The target is an ABM domain-containing protein from Alphaproteobacteria.

Target sequence: MDDQTLEIVTFKTVSDASPDAVLVAGQGILPWLHAQPGFLSRHLGQAEDGQWVDCVRWETKADAFAAADAIMSAPGAAAFMGVIEPGSVVMRHYHVTLAA

Starting nanobody, numbered sequentially along the chain: QVQLQESGGGLVQAGGSLRLSCAASGRASDLLITGWFRQAPGKEREFVAAIGRVSGSTKYVDSVKGRFTISRDNSKNTVYLEMNSLKPEDTAVYYCGADEVYYGDLPLEGVYDYWGQGTQVTVSS

This is the structural model for those sequences.
Amino acid sequence: MDDQTLEIVTFKTVSDASPDAVLVAGQGILPWLHAQPGFLSRHLGQAEDGQWVDCVRWETKADAFAAADAIMSAPGAAAFMGVIEPGSVVMRHYHVTLAA
Amino acid sequence: QVQLQESGGGLVQAGGSLRLSCAASGRASDLLITGWFRQAPGKEREFVAAIGRVSGSTKYVDSVKGRFTISRDNSKNTVYLEMNSLKPEDTAVYYCGADEVYYGDLPLEGVYDYWGQGTQVTVSS
């Protein structure tokens, strides 16, 4: 039974973070993410109004939440969290019902 | 599918301390945010404190900063509110609320899907 999970985080950045700084900070946690059980893919993007989305796909919901429990200890996490305006964060998980 | 149960309320003298617990059961591992709200007689329910799962980030209403501490034990699916230096104006029914979506800066009460039944806190002068 396919139990894949999409983890969607949207956020705005602190006023002095350029898009390049956000990209560099986001890349900083990628080696850690690749090492996490159940990691499948990540897409980090920005909308025309400046909002960012970080979309990560996991093999299971349990894998996503295990990573969520560990991410604050990950190398590069502080740098990535530092470009994010904390009050702007919305995080939601979706069960994948169709993948193409 | 998530049930929340508050405990730890009671009667305490001004200046005293209480620790509230919010135990989650069912699909409790799906929760991303848990908060405490309170309602005094004749008043609207107000936000007290909240804690996020991922960063452990906390928010407090100004009137309780420095006196109340929210904390979380993921292994027990339980969130605590440690209340120190209690005042008569802290008297209220305290409710635990939680949600599967984390909202950083939105109004907290209107978006939470799961609620406990409340526990009475009474602070006598």

All structures and binding changes described here are computational predictions, not measurements.

## Variant 1

Tyr102Thr + Gly104Arg alters the binder's CDR3, where Tyr102 rests against target Val89 and pairs its backbone with Met91, and Gly104 pairs with Val89. Predicted binding moves sharply downward, so the starting design remains the incumbent, the best so far. The binder docks differently, with Thr102 contacting target Ala68 and Arg104 lying against Val89. Losing the backbone pairing probably explains the decline.

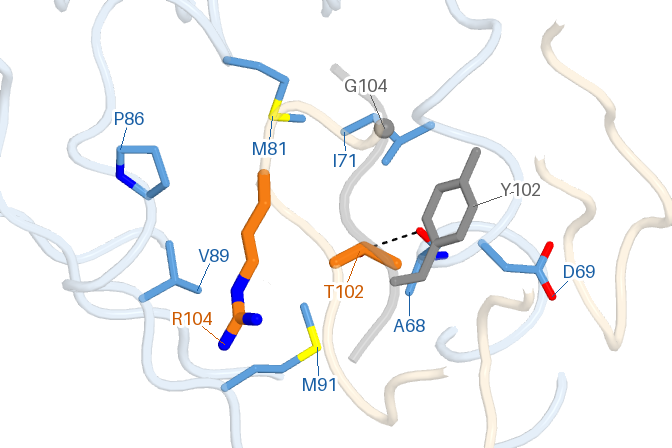
Tyr102Thr + Gly104Arg near target Ala68, Val89 and Met91, with old side chains gray (overlaid on the new pose), new ones orange and target residues blue. Throughout, dashed lines are the polar contacts of just the one model drawn; the text follows the consensus of the predictions, so the two can differ.

## Variant 2

Arg27Tyr + Tyr102Trp removes a CDR1 positive charge near target Lys61 and enlarges the ring beside Val89. The model suggests that affinity ends far below the incumbent's. Tyr27 finds no steady partner, while Trp102 keeps its backbone bond and leans on target Met91. The pose shifts, separating binder Leu32 from target His93 and binder Asp105 from target Gly87, perhaps to accommodate the larger ring.

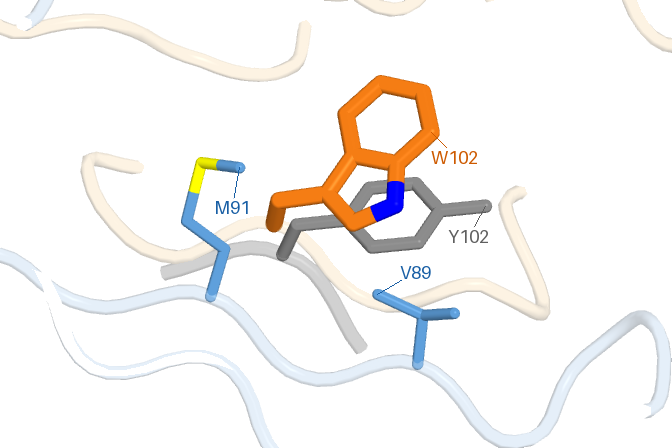
Tyr102Trp beside target Val89 and Met91.

## Variant 3

Asp30Asn + Tyr102Asn + Gly104Arg changes the CDR1 residue salt-bridged to target Lys61 and both CDR3 residues paired with Val89 and Met91. The variant is predicted to hold on far more loosely than the incumbent. No reliable pose emerges, so the edits' contributions cannot be separated.

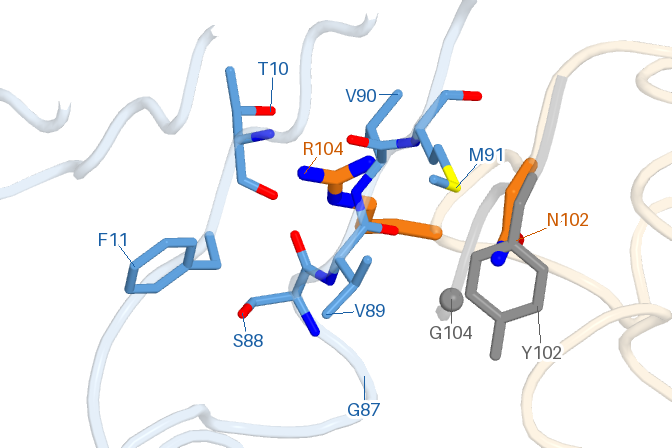
Tyr102Asn + Gly104Arg overlaid on the earlier pose, near target Val89 and Met91.

## Variant 4

Ala28Gly removes a CDR1 methyl group that has no steady target contact. In the model this looks like an improvement, and the variant becomes the incumbent. Gly28 is also out of contact, but binder framework residue Asn74 gains a hydrogen bond to target Asp69, and binder Tyr102 now packs against target Met91. Binder Leu32 leaves target His93. Glycine's backbone freedom may let the binder settle differently, although the contacts offer no direct explanation.

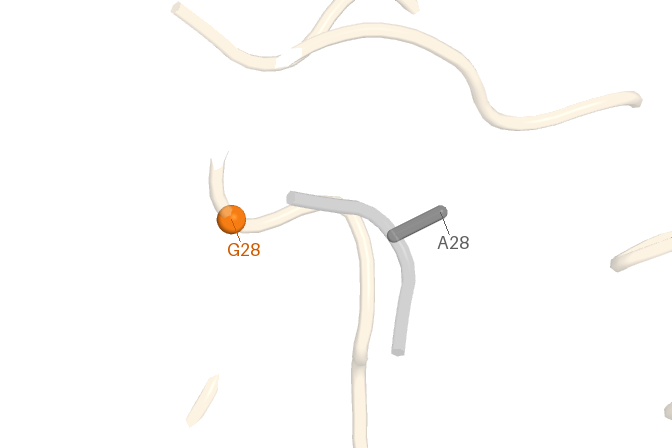
Ala28Gly, with no target residue close enough to draw.

## Variant 5

Ser55Ala + Gly104Arg changes a CDR2 serine that grazes target Met72 and the glycine paired with Val89. The pair greatly impairs predicted binding and is dropped. The model cannot place the binder with confidence. Arginine may crowd the backbone pairing, although it is never tested alone.

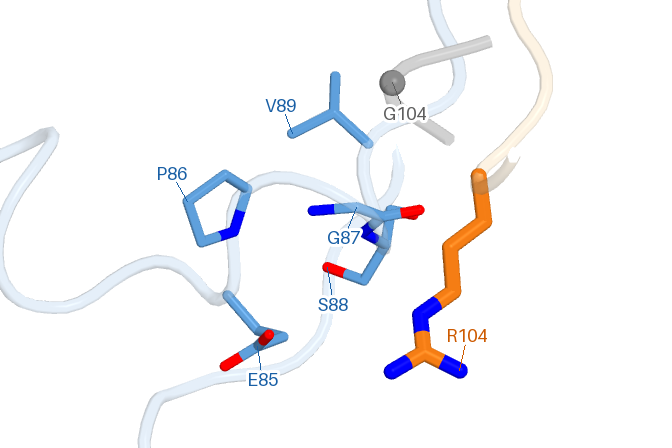
Gly104Arg overlaid on the earlier pose, near target Gly87 and Val89.

## Variant 6

Asp105Glu lengthens a CDR3 residue that both packs against target Gly87 and bonds to its backbone. The predicted consequence is weakened binding, and the incumbent stands. Glu105 keeps the hydrogen bond but loses the packing, which suggests that the shorter acid fits more closely despite carrying the same charge.

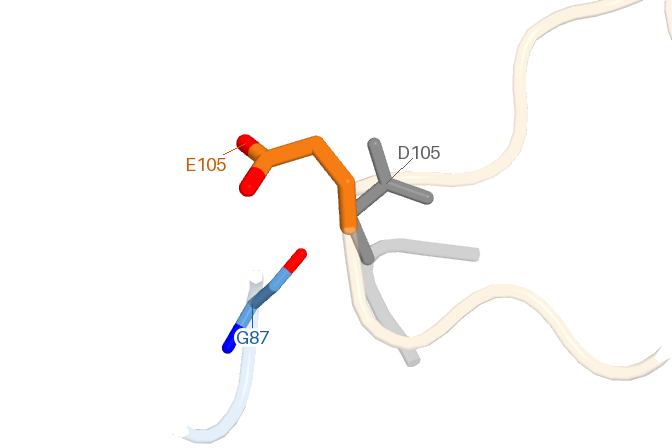
Asp105Glu beside target Gly87.

## Variant 7

Gly104Tyr places a large ring on the binder residue paired with target Val89. Computed binding falls steeply, leaving the incumbent in place. No dependable pose is found. Since this edit comes alone, it is direct evidence for the position's sensitivity: the pairing probably needs the room or backbone flexibility that glycine provides.

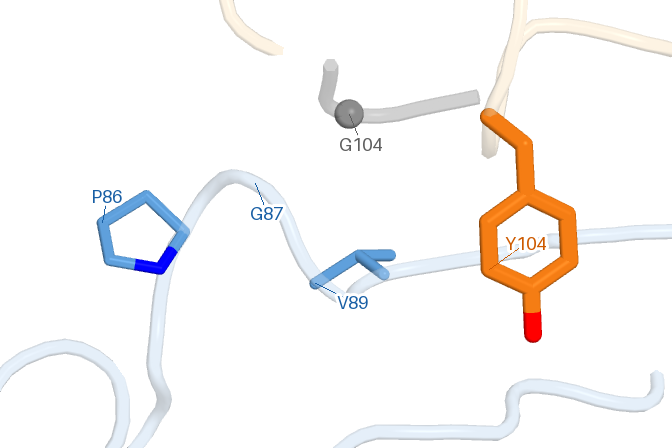
Gly104Tyr overlaid on the earlier pose, near target Pro86, Gly87 and Val89.

## Variant 8

Ser55Gly + Val101Leu + Tyr102Ile changes binder residues that respectively brush target Met72, lie against Arg92, and cover Val89 and Met91. The model puts affinity far below the incumbent's, and the docking becomes uncertain. Both CDR3 side chains are hydrophobic after the edits, so shape may matter more here than greasiness alone.

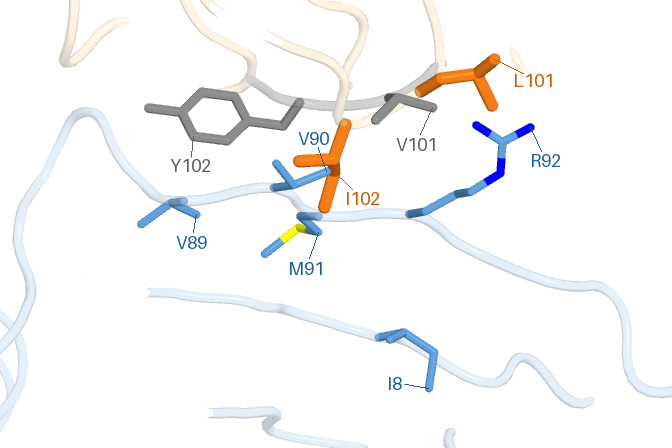
Val101Leu + Tyr102Ile overlaid on the earlier pose, along target Val89 to Arg92.

## Variant 9

Ser55Phe + Asp105Glu + Leu106Met changes the serine grazing target Met72, the aspartate on Gly87, and a CDR3 leucine without steady contact. The variant is expected to hold on more tightly and becomes the incumbent. Phe55 reaches target Met81 and Val89, Glu105 only skims Gly87, and Met106 stays out of contact. Binder Val54 gains target Ala68, while binder Tyr102 loses its packing on target Met91.

A ring filling a hydrophobic patch is the likeliest benefit, especially as Asp105Glu alone lowers predicted binding. Its effect cannot, however, be separated from that of Leu106Met.

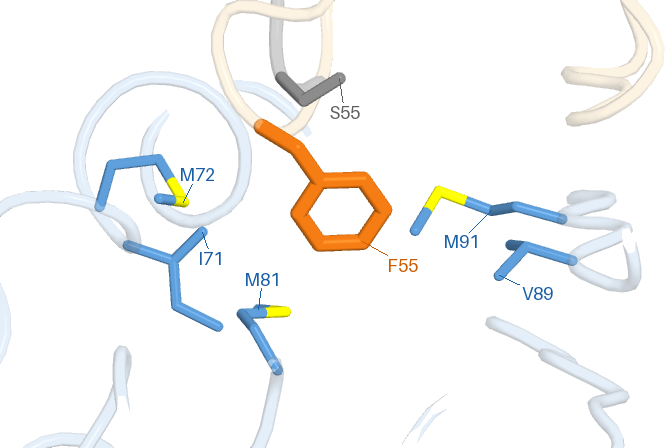
Ser55Phe among target Ile71, Met72, Met81 and Val89.

## Variant 10

Phe55Leu + Tyr102Asp + Gly104Asn replaces the ring on target Met81 and Val89, along with both residues paired to the Val89–Met91 backbone. By prediction this is a long step backward, and it is discarded. The binder has no well-defined placement. A charge beside hydrophobic Val89 is plausibly costly, though any of the edits could contribute.

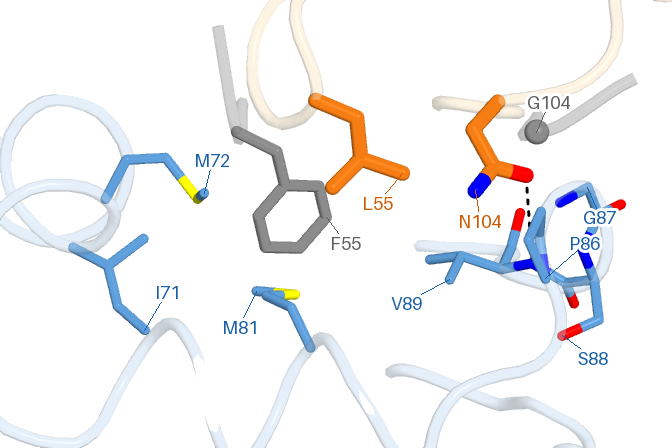
Phe55Leu + Gly104Asn near target Met72, Met81 and Val89.

## Variant 11

Arg53Asn + Tyr102Arg changes the CDR2 arginine that lies on target Phe65 and forms a salt bridge with Asp69, plus the tyrosine on Val89. The combination severely impairs modelled binding and is not kept. With no trustworthy pose, one can only infer a cost from removing both a charge pair and an aromatic contact.

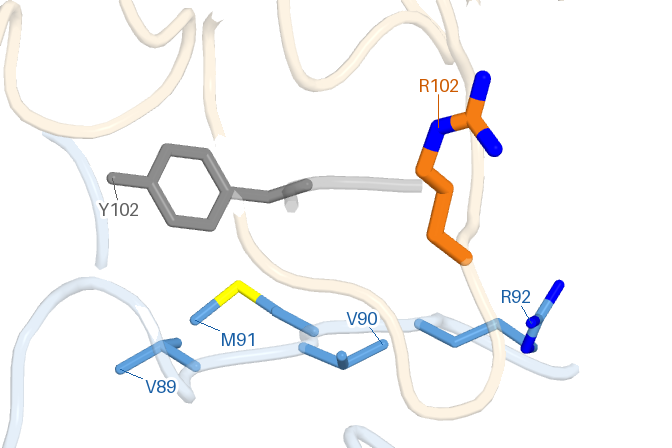
Tyr102Arg overlaid on the earlier pose, along target Val89 to Arg92.

## Variant 12

Ser29Ala + Arg53Ser + Val54Asn alters a CDR1 serine brushing target Phe65, the arginine on Phe65 and Asp69, and a CDR2 valine against Ala68 and Met91. The computed consequence is much weaker binding than the incumbent's. Ala29 has no steady contact, Ser53 merely grazes target Met91, and Asn54 lies against target Asp69, bonding to its backbone. That bond apparently cannot replace the salt bridge and hydrophobic packing.

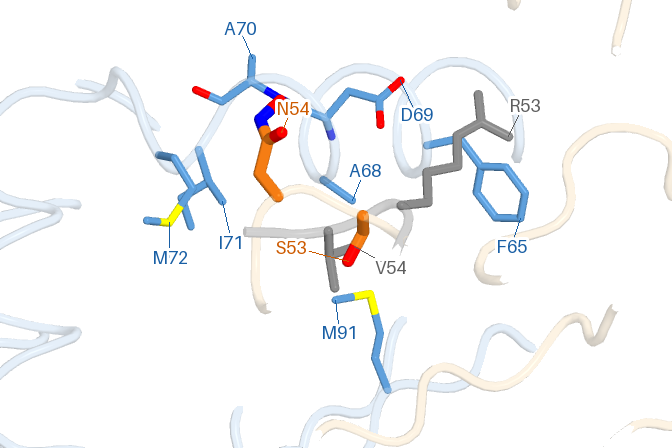
Arg53Ser + Val54Asn near target Phe65, Ala68, Asp69 and Met91.

## Variant 13

Tyr102Val shortens the binder residue that covers target Val89 and pairs with Met91. Predicted binding heads sharply downward, and the incumbent stays. No convincing pose remains. Valine can make the same backbone bonds and generally suits strands, so this single edit suggests that tyrosine's side chain helps hold the pairing in place.

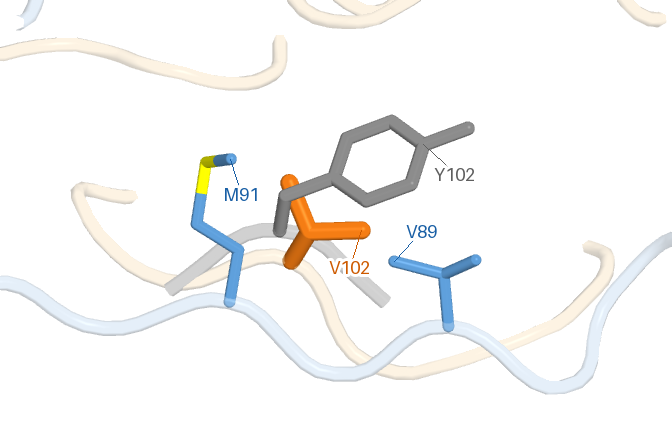
Tyr102Val beside target Val89 and Met91.

## Variant 14

Leu32Asp + Arg53Asn + Val101Ile changes the CDR1 leucine on target Phe65 and Met91, the arginine bridging to Asp69, and the valine on Arg92. The model suggests much lower affinity than the incumbent's.

Asp32 keeps target Met91 and gains a salt bridge to Lys61 and a hydrogen bond to His93, but leaves Phe65. Asn53 retains target Phe65 without the Asp69 bridge, and Ile101 still meets Arg92. Binder Asp30 and Asn74 add contacts, while binder Val54 loses target Ala68. The new polar bonds probably fail to repay the lost bridge and the cost of a charge on a hydrophobic surface.

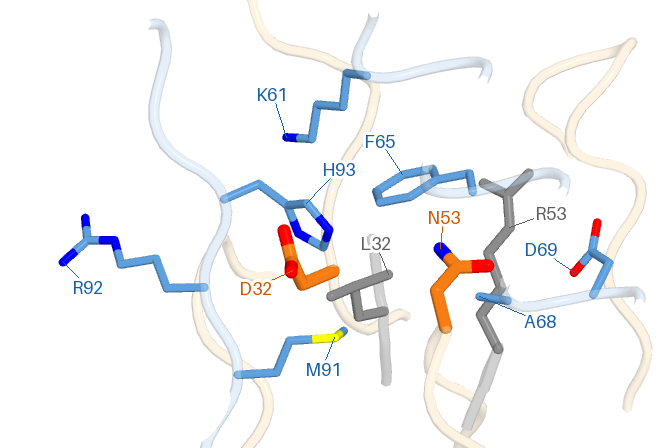
Leu32Asp + Arg53Asn near target Lys61, Phe65, Asp69 and His93.

## Variant 15

Asp30Asn + Gly104Asp neutralizes the partner of target Lys61 and adds an acid to the residue paired with Val89. The binder is predicted to hold on more loosely, so the incumbent remains. Asn30 only brushes target Lys61 and Phe65. Asp104 preserves the pairing and hydrogen-bonds to the target backbone at Gly87, Ser88 and Val89. A short side chain can thus be accommodated, and the decline may reflect the lost salt bridge, the cost of burying aspartate, or both.

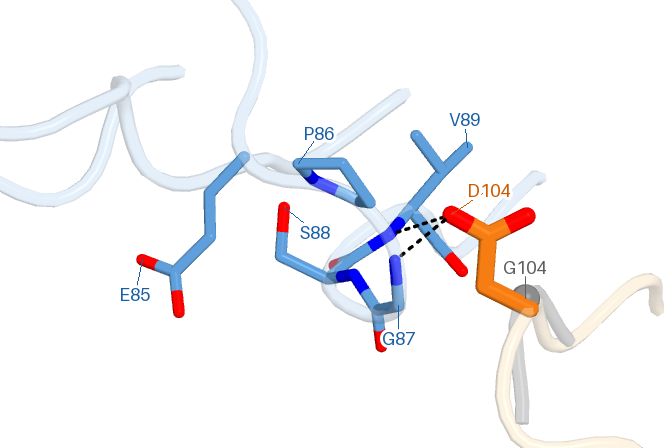
Gly104Asp beside target Gly87, Ser88 and Val89.

## Variant 16

Tyr102Arg + Gly104Asn puts polar side chains on the binder residues paired with target Met91 and Val89. The prediction looks like a major setback, and neither edit is kept. The binding mode is unresolved, consistent with a need for tyrosine at 102, although Asn104 may also interfere.

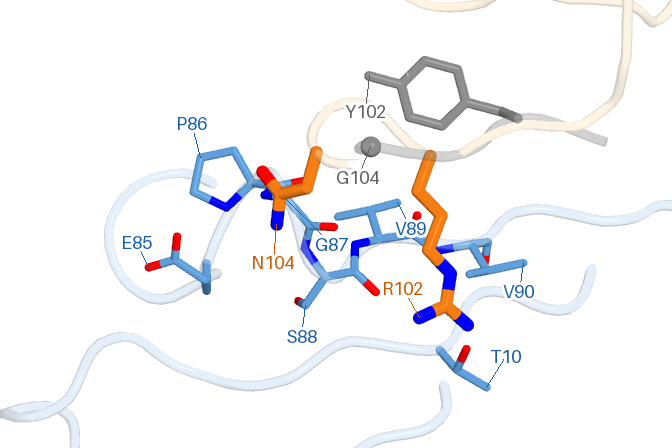
Tyr102Arg + Gly104Asn overlaid on the earlier pose, near target Gly87, Val89 and Val90.

## Variant 17

Tyr103His + Gly110Ser changes the CDR3 ring on target Val90 and a CDR3 glycine without steady contact. The pair improves predicted binding and becomes the incumbent. His103 still rests on Val90, and Ser110 remains out of contact. Binder Leu32 regains target His93, while binder Val54 loses target Ala68. A smaller ring or a stiffer loop might help, but the contacts do not settle the cause.

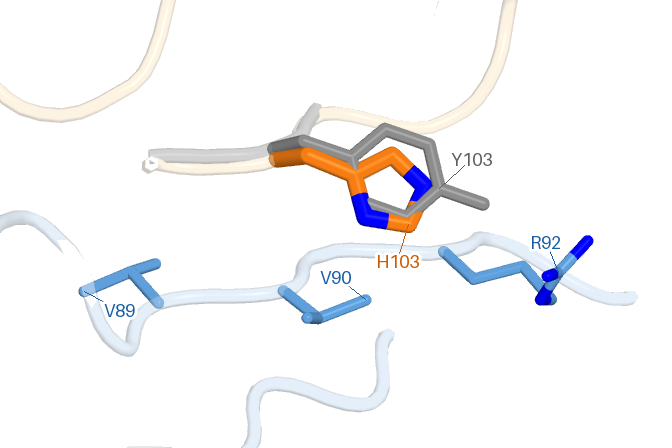
Tyr103His near target Val90 and Arg92.

## Variant 18

Phe55Ser + His103Tyr reverts the binder ring now nestled against target Ile71, Met72 and Met81, and the histidine on Val90. The expected consequence is greatly weakened binding, and the incumbent is retained. The model finds no secure pose. Losing the hydrophobic anchor is a plausible cause, but the same serine and tyrosine support a pose in earlier designs, so the other accumulated edits probably matter too.

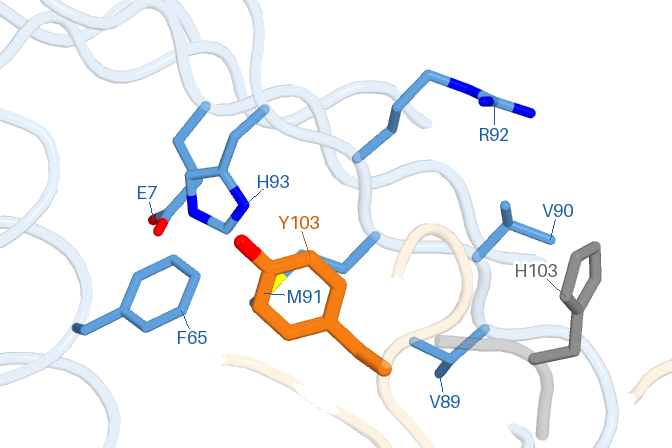
His103Tyr overlaid on the earlier pose, near target Val90 and Arg92.

## The resulting design

The best design overall is variant 17, carrying Ala28Gly + Ser55Phe + Tyr103His + Asp105Glu + Leu106Met + Gly110Ser. It is predicted to bind far better than the start, with a confidently modelled interface.

Final sequence: QVQLQESGGGLVQAGGSLRLSCAASGRGSDLLITGWFRQAPGKEREFVAAIGRVFGSTKYVDSVKGRFTISRDNSKNTVYLEMNSLKPEDTAVYYCGADEVYHGEMPLESVYDYWGQGTQVTVSS

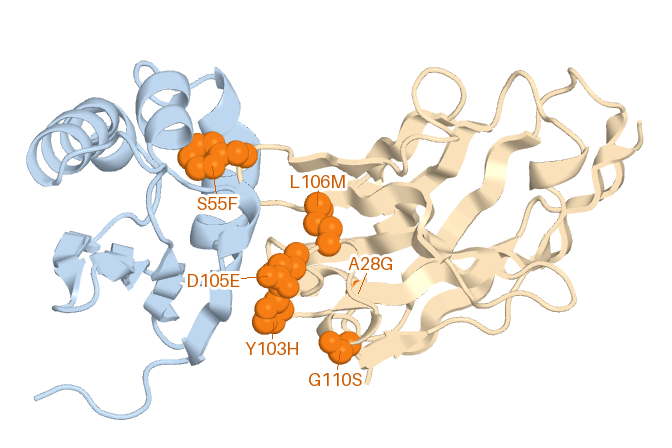
The final complex, with the target pale blue, the binder pale orange and side chains that differ from the start as orange spheres.

The predictions favor a CDR3 that pairs its backbone with target Val89 and Met91, using tyrosine at binder position 102 and glycine at 104. Alongside them, binder Val101 lies on target Arg92, and a ring at 103, histidine in the best design, covers target Val90.

They also favor hydrophobic cover for the target's helices and neighboring strand. Binder Phe55 sits against target Ile71, Met72 and Met81, binder Leu32 against target Phe65, Met91 and His93, and binder Val54 against target Met91. Complementary charges flank this packing: binder Asp30 meets target Lys61, and binder Arg53 meets target Asp69, to which binder Asn74 also hydrogen-bonds.

The changes to avoid, on these predictions, are replacing binder Tyr102, adding bulk at 104, removing either salt bridge, and making 32, 54 or 55 polar. The first two have support from single edits, whereas the others are inferred from combinations.